The site on this target, an Rrf2 family transcriptional regulator from a Chloroflexota bacterium, poses a mixed chemical problem. A binder must cover small nonpolar side chains while accommodating charged arginines and the backbone polar groups of a helix end and adjoining strand.

The target sequence was: MLSRRADYGVRAMLDVALQSPTNRLVVAEIAERQSIPAHFLAKIVPRLARAGLLQTSLGASGGVTLAVPADQITLLQIIEAIDGPLTLNLCSIDPIQCHQSKDCVLLDVWCNAQTKLNETLAQTRLVDLVAHQRRVASENKS

The starting nanobody (VHH) was: EVQLVESGGGVVQPGGSLRLSCVASRIIFREYAFAWYRQTPGNQRDWLATIGVEGSTIYADSVKGRFTVSRDNAKNTVYLQMNSLRPEDTALYYCRDLLYDYWGQGTLVTVSS

Predicted starting complex, target first:
């Protein structure tokens, strides 16, 4: 299951990409627009910055911009910046620990599922989410 | 205040390799993410690669497989290993600190026969 923090992290990155590539966004305004509790976002933004996905400005008037162009950021990268490597089970991380046991008889299934999950998330780029959001917004306006 | 100094640029033939260095001072280096950019005359700075605090890396599609970013926390240095260089890689190369948004002065790479 995608964690609440990872979901908020994706929504924060989407907001930054939607508003303007040139202007530094105030974190509190991102939280308001995306309905993210401000104290959660205050913990999420540093994780995104430490991964190199956001450029920050420290201080009382802190703000953020994308550090990587939106067409070069994958959904998988955002999720892993928040939660670390996304894994289905221990055997997917370290197949050697699970080799030759009954608990690992499904190892090929778990490894294949893990691969497909990672491929799906890595194929989705932030720019794709921006384009989709703008398309939905234009279709809903009367 | 943060200082970033790039070095290692020079003239190299197509297919060659160079290793750029970015030495950071007056910071707790291990707490910073860094990025490499390049710029040709008359163009905007192009993002090339990013390295996070814990060593995660992201590469622009144009350099993936040819360039490798790394960091040495003991030497307060970020590296850009550039292999299989092409004439279109000729540019001024910059490093950038992603926490305070400081830039170095750049180091020139020229790829020509």
């Amino acid at each position: 299951m995608l964690s609440r923090r990872a979901d908020y992290g994706v929504r924060a990155m989407l907001d930054v990409a939607l508003q303007s590539p040139t202007n530094r966004l105030v974190v509190a305004e991102i939280a308001e627009r995306q309905s993210i509790p401000a104290h959660f976002l205050a913990k999420i933004v540093p994780r995104l910055a430490r991964a190199g996905l956001l450029q920050t400005s420290l201080g009382a008037s802190g703000g953020v911009t994308l550090a990587v162009p939106a067409d070069q950021i994958t959904l998988l990268q955002i999720i892993e910046a928040i939660d670390g490597p996304l894994t289905l089970n221990l055997c997917s991380i370290d197949p050697i620990q699970c080799h030759q046991s009954k608990d690992c008889v499904l190892l090929d299934v778990w490894c294949n599922a893990q691969t497909k999950l990672n491929e799906t998330l890595a194929q989705t780029r932030l720019v794709d989410l921006v384009a989709h959001q703008r398309r939905v917004a234009s279709e809903n306006k009367s | 205040e943060v200082q970033l100094v790039e070095s290692g640029g020079g003239v190299v033939q197509p297919g060659g390799s160079l290793r750029l260095s970015c030495v950071a001072s007056r910071i707790i280096f291990r707490e910073y993410a860094f990025a490499w950019y390049r710029q040709t005359p008359g163009n905007q700075r192009d993002w090339l690669a990013t390295i996070g605090v814990e060593g995660s890396t992201i590469y622009a599609d144009s350099v993936k497989g040819r360039f490798t970013v790394s960091r040495d926390n003991a030497k307060n240095t970020v590296y850009l290993q550039m292999n299989s260089l092409r004439p279109e890689d000729t540019a001024l190369y910059y490093c950038r600190d992603l926490l305070y948004d400081y830039w170095g002065q750049g180091t020139l790479v020229t790829v020509s026969s």

All structures and changes in binding were predicted rather than measured. Numbering runs sequentially along each chain, not by antibody convention.

Initially, the binder's framework W47 lay against target V68, P69 and Q72, while its D61 bonded to target Q72 and R125. CDR1 and CDR2 met the helix end around target R50, and CDR3 reached the strand at target Q55 and T56. Each trial was compared with the best design so far, the parent sequence.

Trial 1, A33Q with I58V, gave a large predicted loss. Binder A33 had grazed target A49, R50 and G52, and I58 had packed against target L53, V68 and Q77. The variant could not be placed reliably, perhaps through crowding by glutamine or reduced packing by valine.

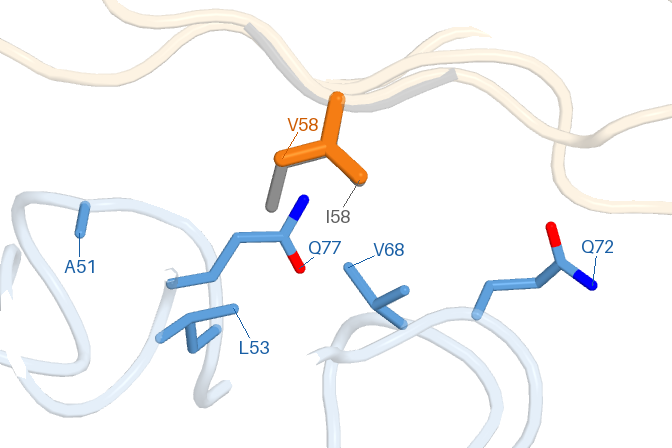
I58V overlaid on the earlier pose near target L53, V68 and Q77, with the old side chain gray, the new orange and the target blue. In every panel, a dashed line is a polar contact in that particular model; some don't hold up in repeat predictions, and the text doesn't count them.

Trial 2, L98Q with Y100D, produced a better predicted binder, which became the parent sequence. Binder L98 had packed against target G52 and A67 and paired with the T56 backbone. Glutamine instead hydrogen-bonded to the backbone of target A49 and L54, while its own backbone bonded to target Q55. Aspartate gave up the tyrosine's packing on target L58, and binder L99 and D101 lost strand contacts. Satisfying backbone polar groups may have outweighed these losses, although neither edit was isolated.

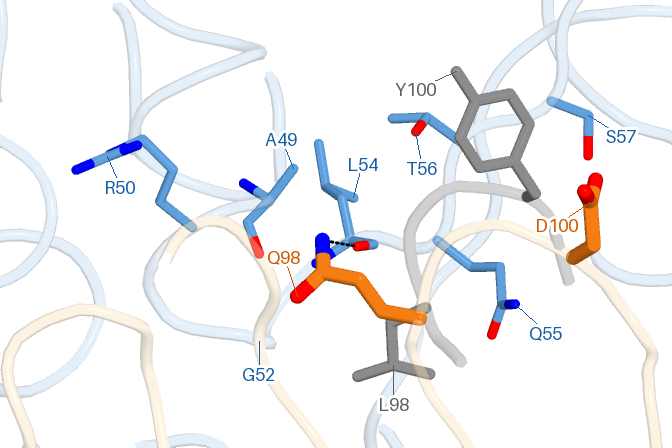
L98Q and Y100D beside target A49, L54, Q55 and T56.

In trial 3, V53L with I58Y was strongly disfavored by the calculation. Binder V53 had packed against target R50 and shared a backbone hydrogen bond with it, while I58 rested on target L53 and Q77. No dependable complex emerged, suggesting that at least one larger side chain did not fit.

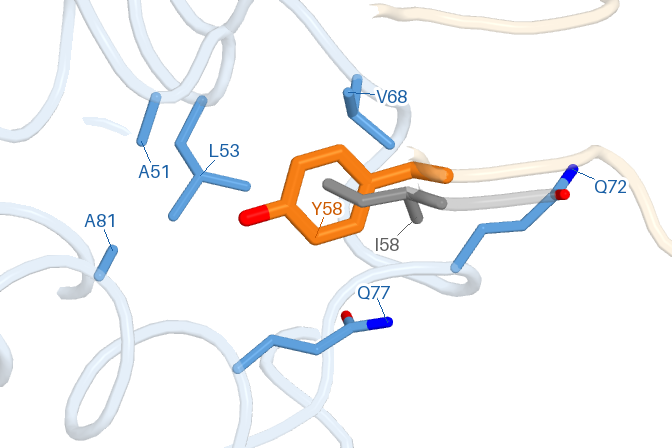
I58Y among target L53, V68 and Q77.

Trial 4 combined S56E and D97E, and predicted affinity was lower. Binder E56 packed on target A51, which serine had only brushed, while E97 lost the aspartate's slight contact with target Q55. Bringing a carboxylate against alanine may have cost more in desolvation than packing returned.

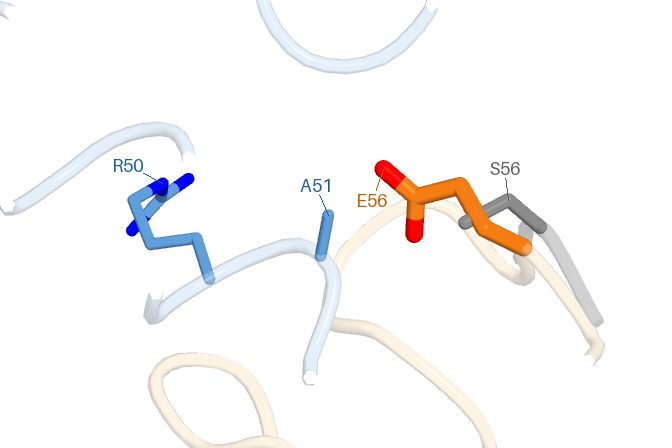
S56E beside target R50 and A51.

Trial 5, L99K with D101S, gave a predicted gain and was carried forward. Binder position 99 remained at the margin of the strand, and serine lost the salt bridge from D101 to target R24. The contacts do not explain the gain.

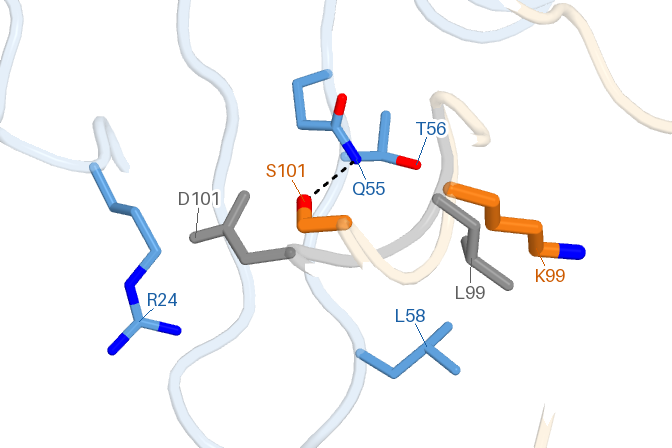
L99K and D101S with target R24, Q55, T56 and L58.

In trial 6, I58L with D97N left predicted affinity about unchanged and was not retained. Leucine kept the packing on target Q77 but not on L53 or V68. Binder N97 made a backbone hydrogen bond to target Q55, and binder Y37 gained a bond to the target A67 backbone, possibly offsetting the lost packing.

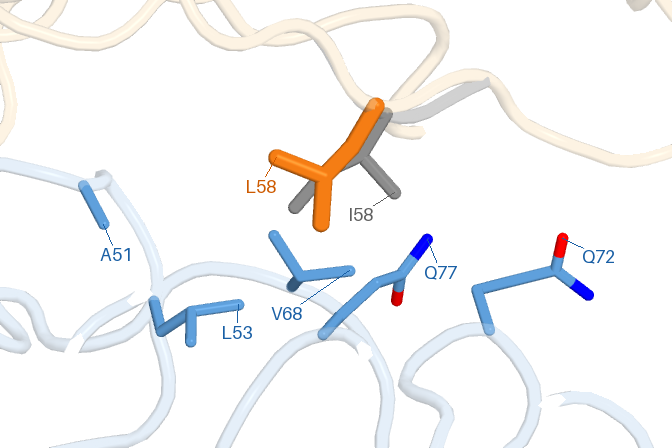
I58L among target L53, V68 and Q77.

Trial 7, E54Y with D100E, yielded a much poorer predicted binder. Binder E54 had only skimmed target R50, as D100 had target Q55 and L58. Such light contacts do not explain why the variant lacked a reliable placement.

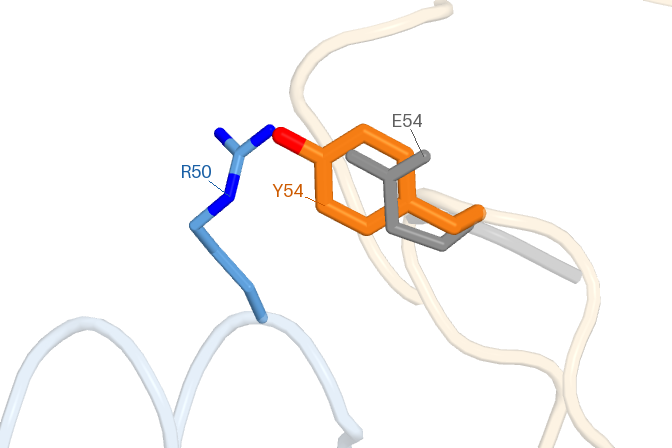
E54Y overlaid on the earlier pose beside target R50.

Trial 8, Y59G with Q98R, was expected to hurt greatly. In this parent sequence, binder Y59 lightly touched target Q72, and Q98 only grazed target L54, Q55 and T56. The variant had no credible binding geometry. Glycine may have loosened the backbone, or arginine may have been too long for the space beside the strand.

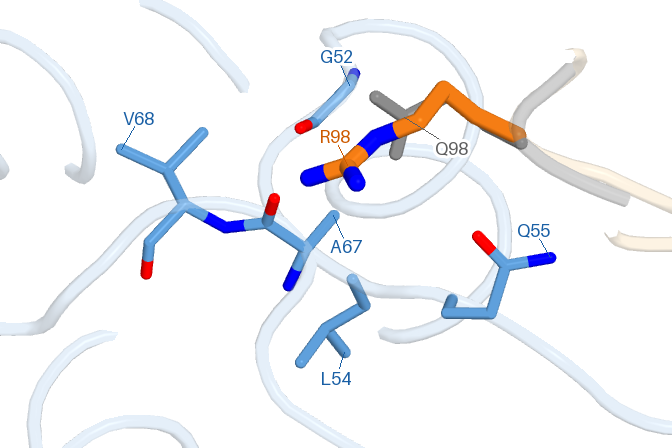
Q98R overlaid on the earlier pose near target L54, Q55 and A67.

For trial 9, E54Q with D100Y, predicted affinity was far lower. The replaced residues had made marginal contacts with target R50, Q55 and L58, and the new ones could not be located confidently. Because the starting binder had accommodated Y100, tyrosine's bulk alone is an incomplete explanation.

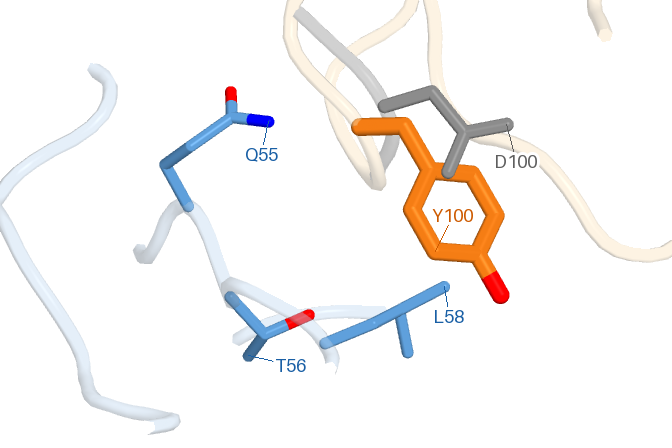
D100Y overlaid on the earlier pose near target Q55, T56 and L58.

Trial 10, G52Q with V53E, brought a large predicted loss. Binder G52 had sat lightly against target R50 and A51, next to the backbone bond made by V53. Although glutamate can pair with arginine, no convincing complex resulted. Added bulk or lost nonpolar packing may have prevented a close approach to the helix.

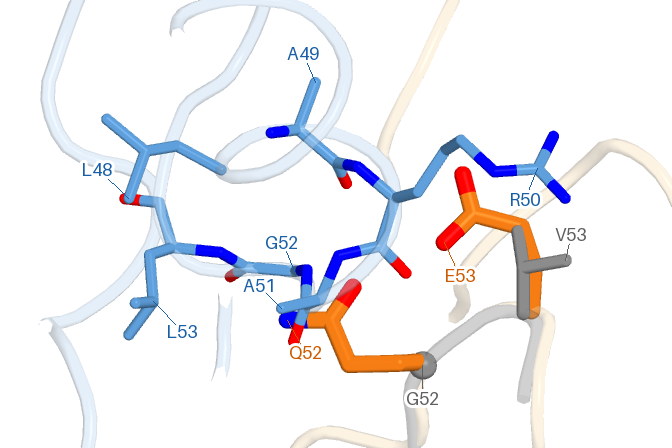
Binder G52Q and V53E overlaid on the earlier pose around target R50 and A51.

In trial 11, the calculation strongly disfavored V53W with D100I. Binder V53 had fitted against target R50 while D100 was peripheral, and the variant's contacts were uncertain. An indole may be too large to replace this valine, though the isoleucine could also have contributed.

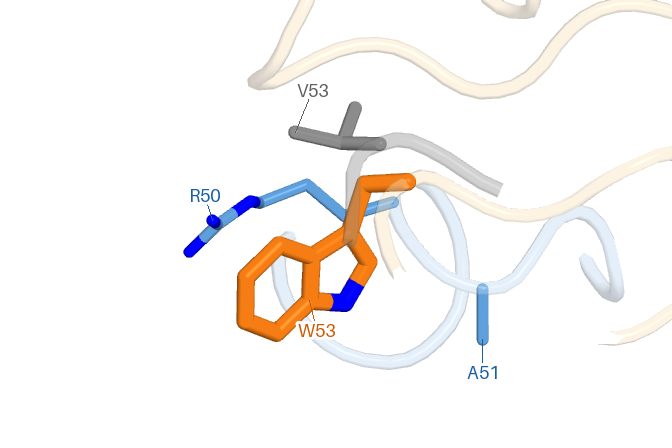
V53W beside target R50 and A51.

Trial 12, V53I with R96K, gave a poorer predicted binder. Isoleucine preserved both packing and backbone bonding with target R50, and lysine hydrogen-bonded to target Q55, which arginine had scarcely touched. These contacts leave the loss unexplained.

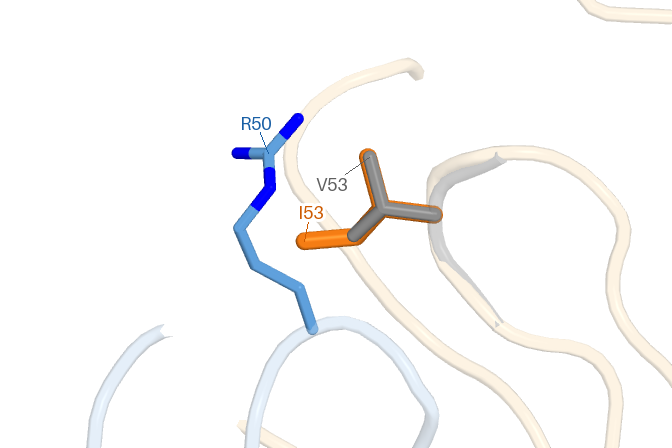
V53I beside target R50.

Trial 13, S56L with Y59E, was about neutral in the calculation, and the parent sequence stood. Leucine extended the serine's glancing contact with target A51 to Q77 and A81, while glutamate, like tyrosine, only brushed target Q72. Neither gained a firm contact, and binder I58 lost its packing on target L53.

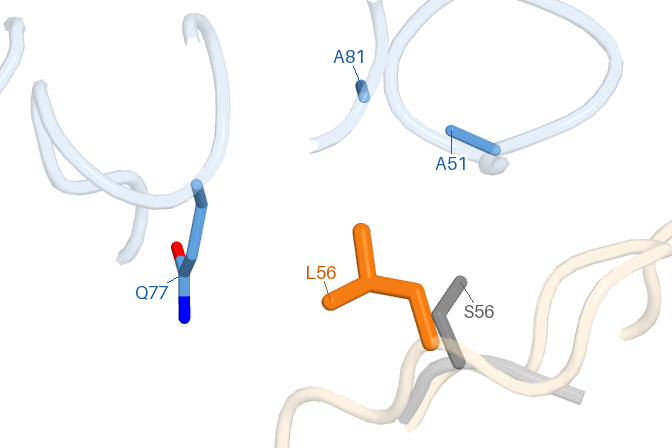
S56L near target A51, Q77 and A81.

With S56N and Y59I in trial 14, predicted affinity was higher, and both edits entered the parent sequence. Asparagine packed on target A51 and hydrogen-bonded to its backbone, whereas isoleucine remained marginal at target Q72. Elsewhere, binder E31 regained a salt bridge with target R50, binder D97 gained a backbone bond to target Q55, and binder I58 ceased packing on target L53. An amide can donate a hydrogen bond, unlike the glutamate and leucine side chains tried here, and reaches farther than serine. That plausibly helped, but the two edits were not separated.

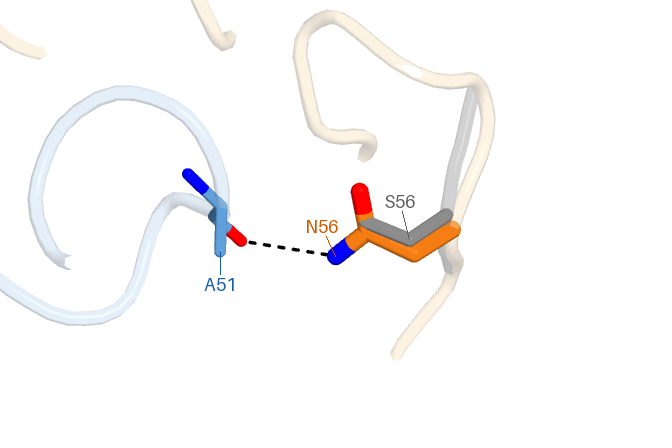
S56N beside target A51.

Trial 15, T50H with D100Y, was expected to hurt severely. Binder T50 had packed on target G52, and D100 had grazed target Q55 and T56. The variant found no trustworthy orientation. Histidine may have crowded the glycine, although D100Y had now accompanied two large losses.

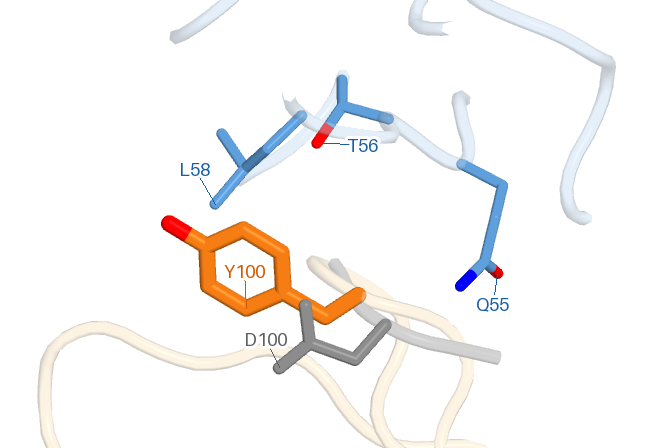
D100Y superimposed on the earlier pose beside target Q55, T56 and L58.

Trial 16, E54R with Q98N, made no appreciable predicted difference and was not kept. Arginine lost the salt bridge that binder E54 now made with target R50 and merely brushed target G84. Asparagine preserved the glutamine's backbone bonds to target Q55 and T56, and replaced packing on target A49 with a bond to its backbone. Either both edits were tolerated or their effects cancelled.

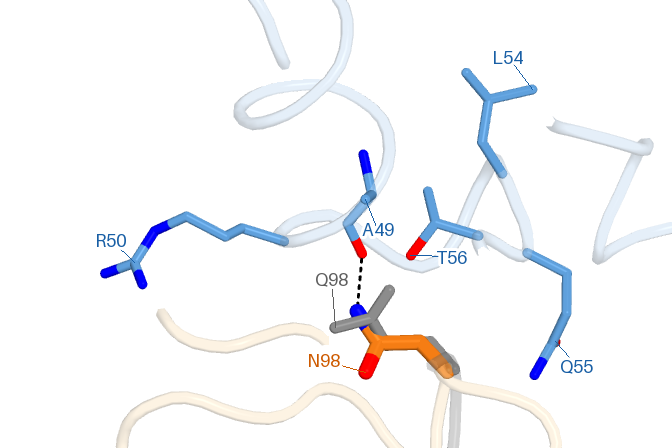
Q98N among target A49, Q55 and T56.

The best design came from trial 14 and carried S56N, Y59I, L98Q, L99K, Y100D and D101S. It was a far better predicted binder than the starting nanobody, with a confidently modelled interface.

Its sequence was: EVQLVESGGGVVQPGGSLRLSCVASRIIFREYAFAWYRQTPGNQRDWLATIGVEGNTIIADSVKGRFTVSRDNAKNTVYLQMNSLRPEDTALYYCRDQKDSYWGQGTLVTVSS

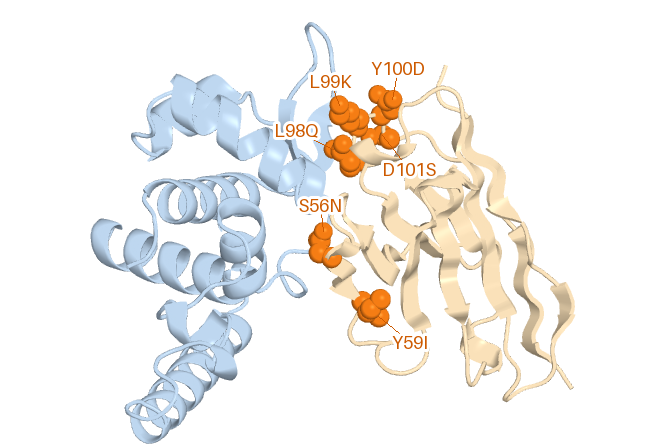
The final complex, with the target pale blue, the binder pale orange and side chains differing from the start as orange spheres.

Overall, the predictions favored compact packing residues at the helix end, flanked by neutral amides able to bond to the target backbone. Binder T50, V53 and I58 supplied the packing against target G52, R50 and Q77, respectively, with leucine apparently tolerated at binder position 58. Binder N56 engaged target A51, and Q98, or possibly asparagine there, linked target A49 to the strand. The binder's aromatic W47 covered the target loop from V68 to Q72. Its acidic E31 and E54 paired with target R50, and D61 with target R125, although the E54 bridge appeared dispensable.

The predictions disfavored variants that enlarged binder positions 33, 50, 52 or 53, or placed valine or tyrosine at 58, glycine at 59 or arginine at 98. Every variant replacing binder D100 also fared much worse, despite that residue's sparse contacts. Because all edits came in pairs, these preferences remain inferences about individual positions.